How can a small protein cover a greasy surface while also satisfying the charges and exposed backbone around it? That is the problem posed by this site on a restriction endonuclease from Alphaproteobacteria, where nonpolar side chains lie among charged residues and glycine-rich loops.

Target sequence: MAAVRVLADHPEVDARLAEFGVTRQALLEVVRGVVAARADAIADDPASAEGLLAYIYGTRYVRQLFRAIGWVNYRENNVESVKHPDSPLKVVYQSVDHAADKLHRPQAVSGKGSGADRIIAVGQTGLFPEEEMSAARDQGLAELRTGVWFFCVSVQGDEIRAELSLPSGISGGNFEGFIERIFILGGGEWPADAILDSDRPDGIEFEPAVLRR

The starting minibinder, with 63 residues and two helices: SNPTKAERVAVLRQEIAELEQEMQALLDSGDDSAAARAEYQRDIEQAQIFRVLLRIVQAKPDQ

The two are predicted to dock like this:
Amino acid sequence: MAAVRVLADHPEVDARLAEFGVTRQALLEVVRGVVAARADAIADDPASAEGLLAYIYGTRYVRQLFRAIGWVNYRENNVESVKHPDSPLKVVYQSVDHAADKLHRPQAVSGKGSGADRIIAVGQTGLFPEEEMSAARDQGLAELRTGVWFFCVSVQGDEIRAELSLPSGISGGNFEGFIERIFILGGGEWPADAILDSDRPDGIEFEPAVLRR
Amino acid sequence: SNPTKAERVAVLRQEIAELEQEMQALLDSGDDSAAARAEYQRDIEQAQIFRVLLRIVQAKPDQ
């Protein structure tokens, strides 16, 4: 049952990110900031400097992105996140393979009669197999109750990857699996040119102030 | 016999849009009663269930 949902096709990714109020390009700007922050580490820094800088600036840039659209900074159980103002949704910056604090997926299923009216009606249409309806209910309620999404970034030399993902559980500091994974930047997709607006073929007036002076 | 992917997607998008309109109407009304909050919570839950169902449907090959 609990199949992992992986969204990698750009139109599907764009549609899903719109539910968060952000774009793939905006998340790529966060990645650019993380890469730049890691590059600020020098030999006089502690050995952990690249990771610490990535965490500090990754958290800052994720928060700045979501705060611009009305989310609020949030802290609970030593986890730094940004939280949707009207739901339990949270986004946490995470280096790849870094375990977040315990992610709890509630087991409760809504038993409210009124809360089931449209779901029952759609189920009665026969358009969707019962197993799909059941999986959607369980996963949808879990997403609302846990709500902790991880913006995961990995940097391995010139290979940079990123995803926005909802784990199914965390044990011993590791993700046990995923309910959904939204691929933002796959292998081989990073050079800096991927951040430019690809719909603007000529040199538009937009230039990053840091890069062009 | 079997509905197309496009038909399933269209039904789900319509349901989500109607729930979002209802949620917006509840917000615009300013009604802060327990009944209004319960209805808003129900709308949030149903919309999320339909969004997940939409993702399940869209992940399948076209029929």

All structures and binding outcomes here come from computation, and none is measured. Each candidate makes replacements in the working design, the best binder so far, and is compared with it.

## Candidate 1

Does the Glu22Asp/Val57Pro/Lys60Leu variant bind more or less avidly than the starting design?

Result: Far less avidly, the prediction says, and no reliable pose emerges. Originally, binder Val57 rests against target Phe128, and binder Lys60 pairs with target Glu132. Proline may disrupt the second helix, and leucine cannot keep the salt bridge. Binder Glu22 only grazes target Arg118.

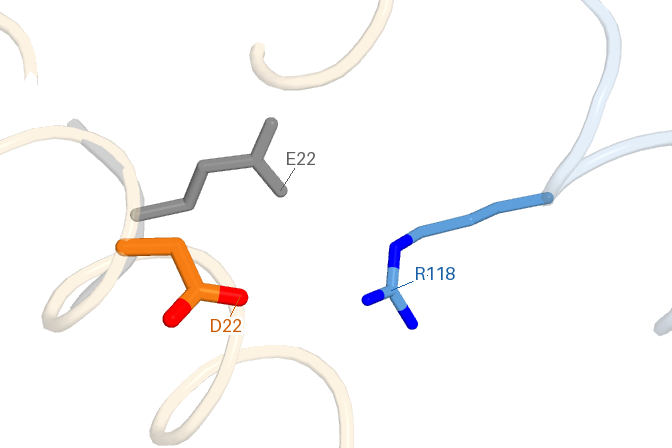
Glu22Asp overlaid on the earlier pose near target Arg118, with the old side chain gray, the new one orange and target residues blue. Only one of the repeated predictions is pictured each time, with dashes for its possible hydrogen bonds; a bond that most other predictions lack is treated as absent in the text.

## Candidate 2

Is Glu45Ala/Ile49His/Leu53Val/Val57Pro deleterious to binding?

Result: Yes, severely so in the prediction, which cannot place the binder reliably. Before the change, binder Glu45, Ile49 and Leu53 cover a target surface including Ile119, Phe128, Ala136 and Leu141. Smaller or more polar side chains probably cover it poorly, though proline is again a suspect.

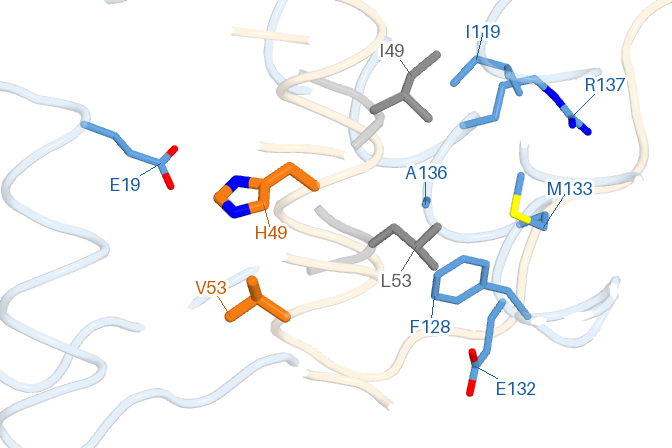
Leu53Val and Ile49His overlaid on the earlier pose near target Ile119, Phe128 and Ala136.

## Candidate 3

Does Pro3Leu/Gln48Leu/Phe50Met make a better or a worse binder?

Result: A far worse predicted binder, with an uncertain pose. In the working design, Pro3 touches target Leu127, Gln48 hydrogen-bonds to target Glu143, and Phe50 lies against target Arg118, Ile119 and Val122. Leucine cannot make that hydrogen bond, and flexible methionine may be a poor substitute for a flat ring.

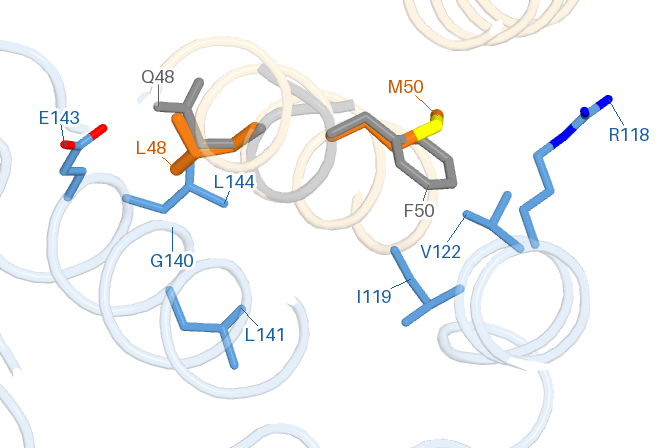
Gln48Leu and Phe50Met overlaid on the earlier pose near target Arg118, Val122 and Glu143.

## Candidate 4

What does Arg42Val/Gln46Tyr/Phe50Asp/Val57Leu do to affinity?

Result: It sharply lowers predicted affinity, leaving no dependable pose. Binder Gln46 originally hydrogen-bonds to the target backbone at Gly115 and Arg118, where tyrosine may be too bulky. Aspartate at binder position 50 would also bring a charge against nonpolar target Ile119 and Val122.

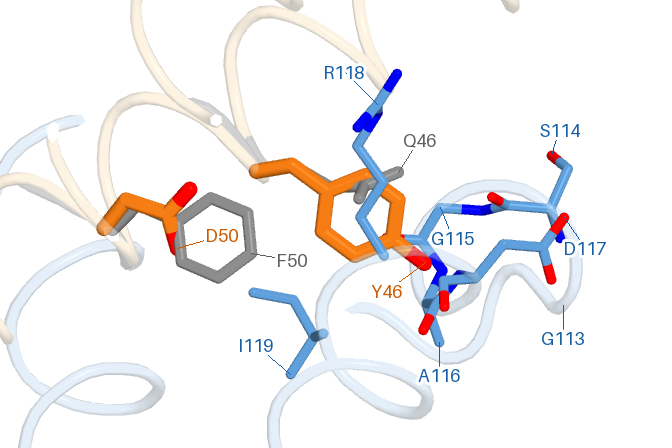
Gln46Tyr and Phe50Asp overlaid on the earlier pose near target Gly115, Arg118 and Ile119.

## Candidate 5

Could Leu27Asp/Ala38Gly/Tyr40Asn give the binder a tighter hold?

Result: Yes, a tighter hold is predicted, and all three replacements carry forward. None of the old residues makes steady contact. In a shifted pose, binder Asp27 forms a salt bridge with target Arg75, while binder Asn40 hydrogen-bonds to target Asn78 and the Asn77 backbone. Binder Gly38 brushes the target's Ser110–Gly113 loop. Elsewhere, binder Met23, Asp32 and Ala34 gain contacts with target Asn78, Tyr55 and Ser110, respectively. Short polar groups seem to suit this edge, although no single replacement can be credited.

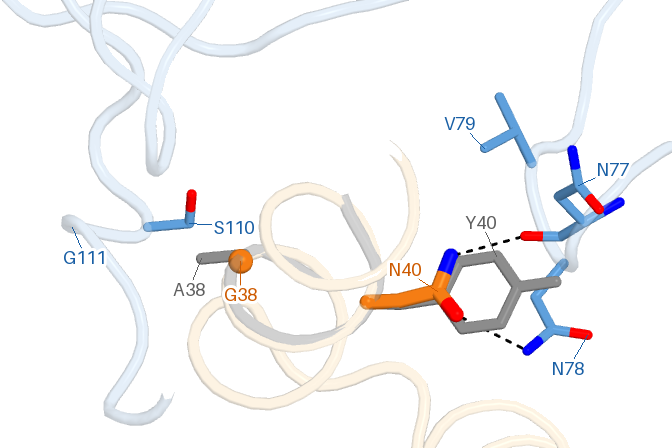
Tyr40Asn and Ala38Gly near target Asn77, Asn78 and Ser110, with the old binder overlaid on the new pose.

## Candidate 6

Does Gly38Glu/Glu39Thr help or harm binding?

Result: It greatly harms predicted binding. Binder Glu39 hydrogen-bonds to target Ser114 and the backbone of Ser114 and Gly115; threonine, probably too short, makes no lasting contact. The new binder Glu38 merely skims the loop, and the binder's Met23 and Asp27 lose contacts with target Asn78.

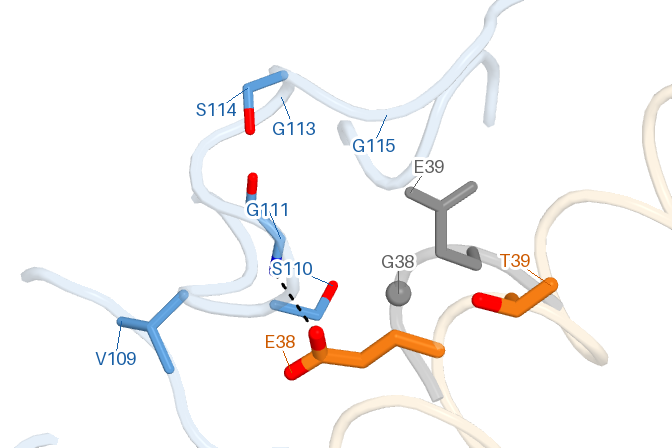
Gly38Glu and Glu39Thr beside target Ser110, Ser114 and Gly115.

## Candidate 7

Does the Glu15Val/Arg37Ile/Glu45Ser variant bind more or less avidly?

Result: Much less avidly, as modelled. Binder Val15 still touches target Arg118 but forfeits the salt bridge, while binder Ile37 retains contact with target Tyr55. Binder Ser45 hardly reaches target Leu141 and Leu144, and loses glutamate's bonds to target Arg145 and the Gly172 backbone. Both reach and charge may matter.

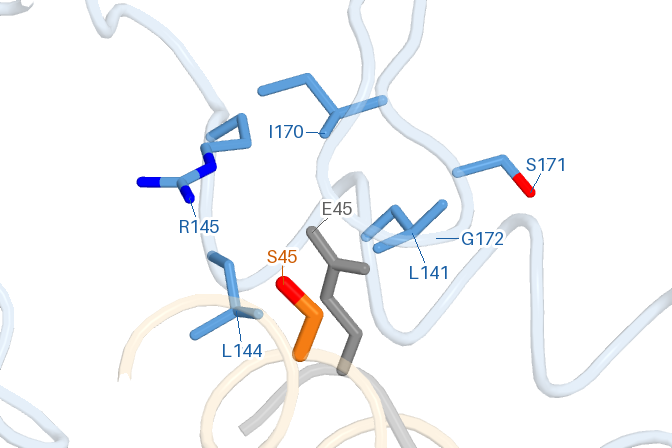
Glu45Ser beside target Leu141, Leu144, Arg145 and Gly172.

## Candidate 8

Is Glu15Asp/Gly38Asp/Gln48Ile deleterious to binding?

Result: Yes, the computed loss is large, and the pose is unresolved. Isoleucine cannot reproduce the hydrogen bond from binder Gln48 to target Glu143. Binder Asp15 may fall short of target Arg118, and binder Asp38 may crowd the target loop that glycine brushes.

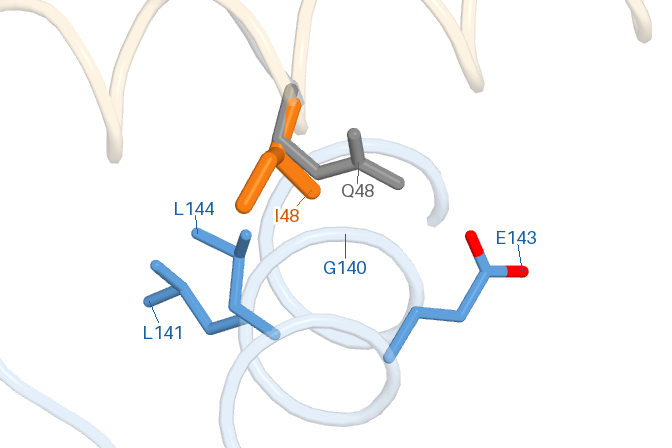
Gln48Ile overlaid on the earlier pose near target Gly140, Glu143 and Leu144.

## Candidate 9

Is the binder better or worse with Glu15Asp/Arg42Asn/Ile44Phe/Ile56Leu?

Result: Far worse by prediction, with no trustworthy pose. Binder Ile44 sits against target Asn77 and Leu144, where a ring may not fit. The other replacements could disturb contacts with target Arg118, Gly113 and Ala136, so the cause stays open.

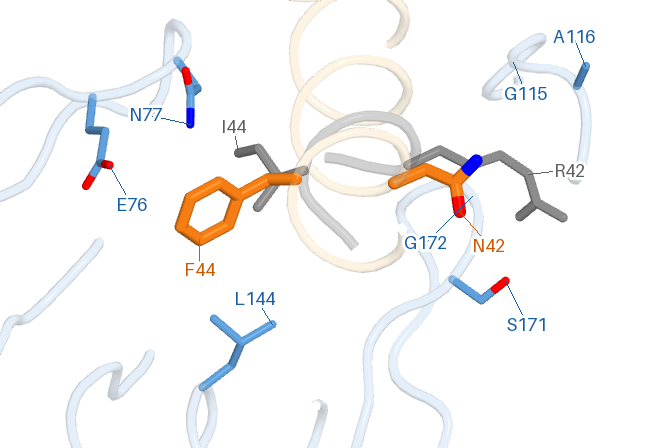
Arg42Asn and Ile44Phe near target Asn77, Gly115 and Leu144.

## Candidate 10

What does Leu19Arg/Asp32Glu/Ile44Leu/Gln63Asn do to affinity?

Result: It raises predicted affinity, and this becomes the working design. Binder Leu44 keeps isoleucine's partners, target Asn77 and Leu144, and binder Met23 now touches that same asparagine. Binder position 63 stays out of contact. Yet binder Arg19 and Glu32 sit near like charges, target Arg118 and Glu80, and binder Glu18, Glu22 and Glu45 lose salt bridges. The contacts do not readily explain the gain.

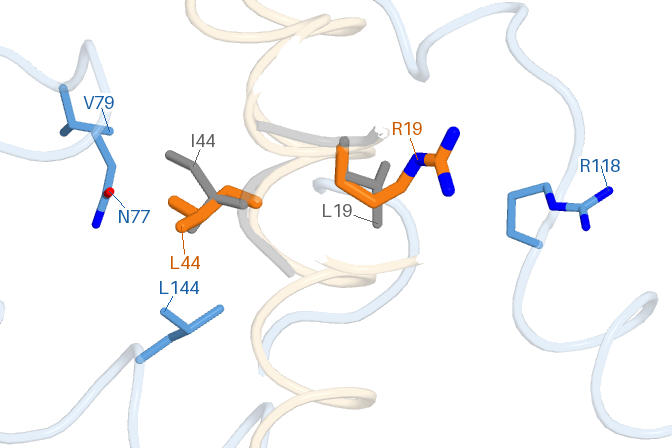
Ile44Leu and Leu19Arg with target Asn77, Arg118 and Leu144.

## Candidate 11

Could Arg8Lys/Phe50Tyr tighten the binder's hold?

Result: No, the expected hold is far looser, with no credible pose. Both changes look conservative. However, lysine may not match binder Arg8's fit against target Phe128, and tyrosine adds a hydroxyl that could be costly to bury near target Ile119 and Val122.

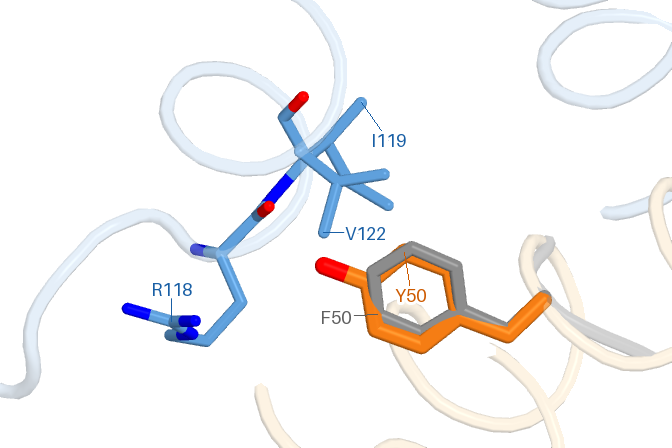
Phe50Tyr overlaid on the earlier pose near target Arg118, Ile119 and Val122.

## Candidate 12

Does Arg8Asp/Glu15Asp help or harm binding?

Result: It harms computed binding badly, and the binder's placement is uncertain. Binder Arg8 normally leans on target Phe128, while binder Glu15 pairs with target Arg118 and touches target Val122. Aspartate probably offers too little length and nonpolar surface for these roles.

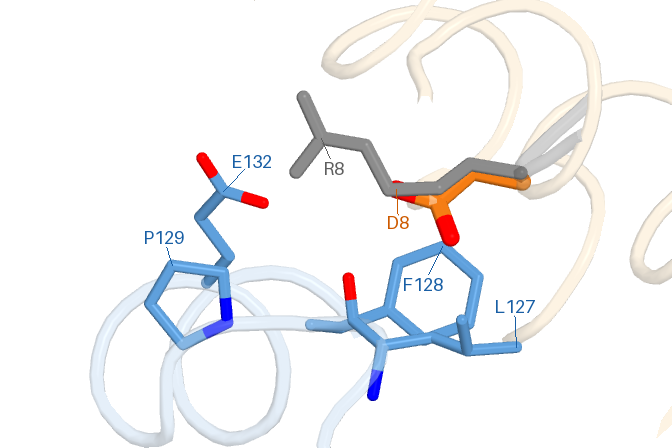
Arg8Asp overlaid on the earlier pose near target Leu127, Phe128 and Glu132.

## Candidate 13

Does the Glu15Ile/Glu45Met/Leu53Tyr variant bind more or less avidly?

Result: Far less avidly in the prediction, which yields no firm pose. Nonpolar side chains cannot keep binder Glu15's salt bridge to target Arg118 or binder Glu45's hydrogen bonds to the target's Gly172–Gly173 backbone. Tyrosine may also overfill leucine's place against target Phe128 and Ala136.

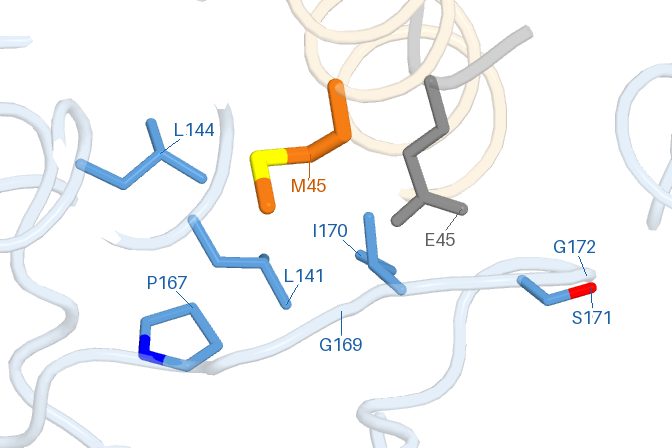
Glu45Met beside target Leu141, Leu144 and Gly172.

## Candidate 14

Is Leu12Ile/Gln41Asn deleterious to binding?

Result: No, it is predicted to be advantageous, and both replacements are kept. Binder Ile12 preserves contact with target Phe128, while binder Asn41 trades contact with target Gly173 for a light touch on target Val79 and Ser110. Binder Leu53 now reaches target Met133, and binder Arg19 no longer presses against target Arg118. A subtly improved fit is plausible, but the contacts offer no clear cause.

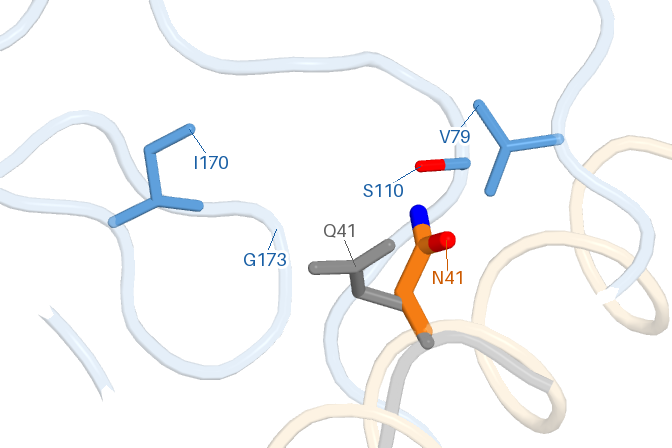
Gln41Asn among target Val79, Ser110, Ile170 and Gly173.

## Candidate 15

Does Met23Tyr/Asp27Ser/Arg42Lys/Gln48Asn make a better or a worse binder?

Result: A much worse binder, as modelled. The pose shifts. Binder Ser27 lacks the salt bridge to target Arg75, and binder position 23 loses its backbone hydrogen bond to target Asn78. Binder Lys42 keeps a hydrogen bond to target Gly115 but gives up arginine's broader packing, while binder Asn48 still bonds to target Glu143. Weaker engagement of the target's polar edge is a likely explanation.

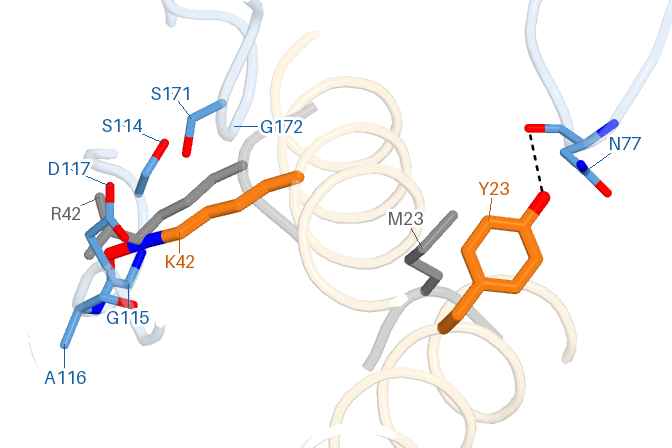
Arg42Lys and Met23Tyr near target Asn77, Gly115 and Asp117.

## What this target wants

Candidate 14 is the best overall, with a confidently modelled interface and far better predicted binding than the start. It combines the replacements of candidates 5, 10 and 14.

Final sequence: SNPTKAERVAVIRQEIAEREQEMQALDDSGDESAAARGENNRDLEQAQIFRVLLRIVQAKPDN

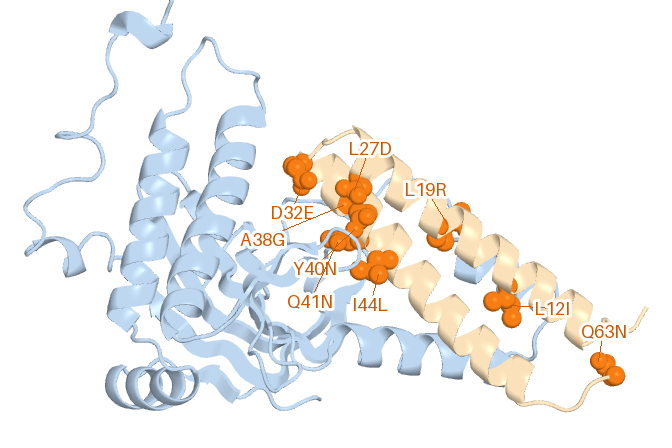
The final complex, with the target pale blue, the binder pale orange and side chains that differ from the start as orange spheres.

The predictions favor a nonpolar core: binder Leu44, Ile49, Phe50, Val52, Leu53, Ile56 and Val57 against target Ile119, Val122, Phe128, Ala136, Leu141 and Leu144. Binder Arg8, Val11 and Ile12 add cover for target Phe128.

Around that core, they favor polar side chains long enough to reach their partners: binder Glu15 for target Arg118, binder Gln48 and Arg55 for target Glu143, and binder Lys60 for target Glu132. Binder Glu39, Arg42 and Glu45 bond to exposed target backbone. The shorter binder Asp27 and Asn40 suit target Arg75, Asn77 and Asn78, while binder Gly38 leaves room for the neighboring target loop.

The predictions argue against proline in the second helix, shortening or neutralizing binder Glu15, Glu39 or Glu45, replacing binder Phe50, and adding rings at binder positions 44, 46 or 53. Because every candidate changes several residues, each of these preferences remains an inference.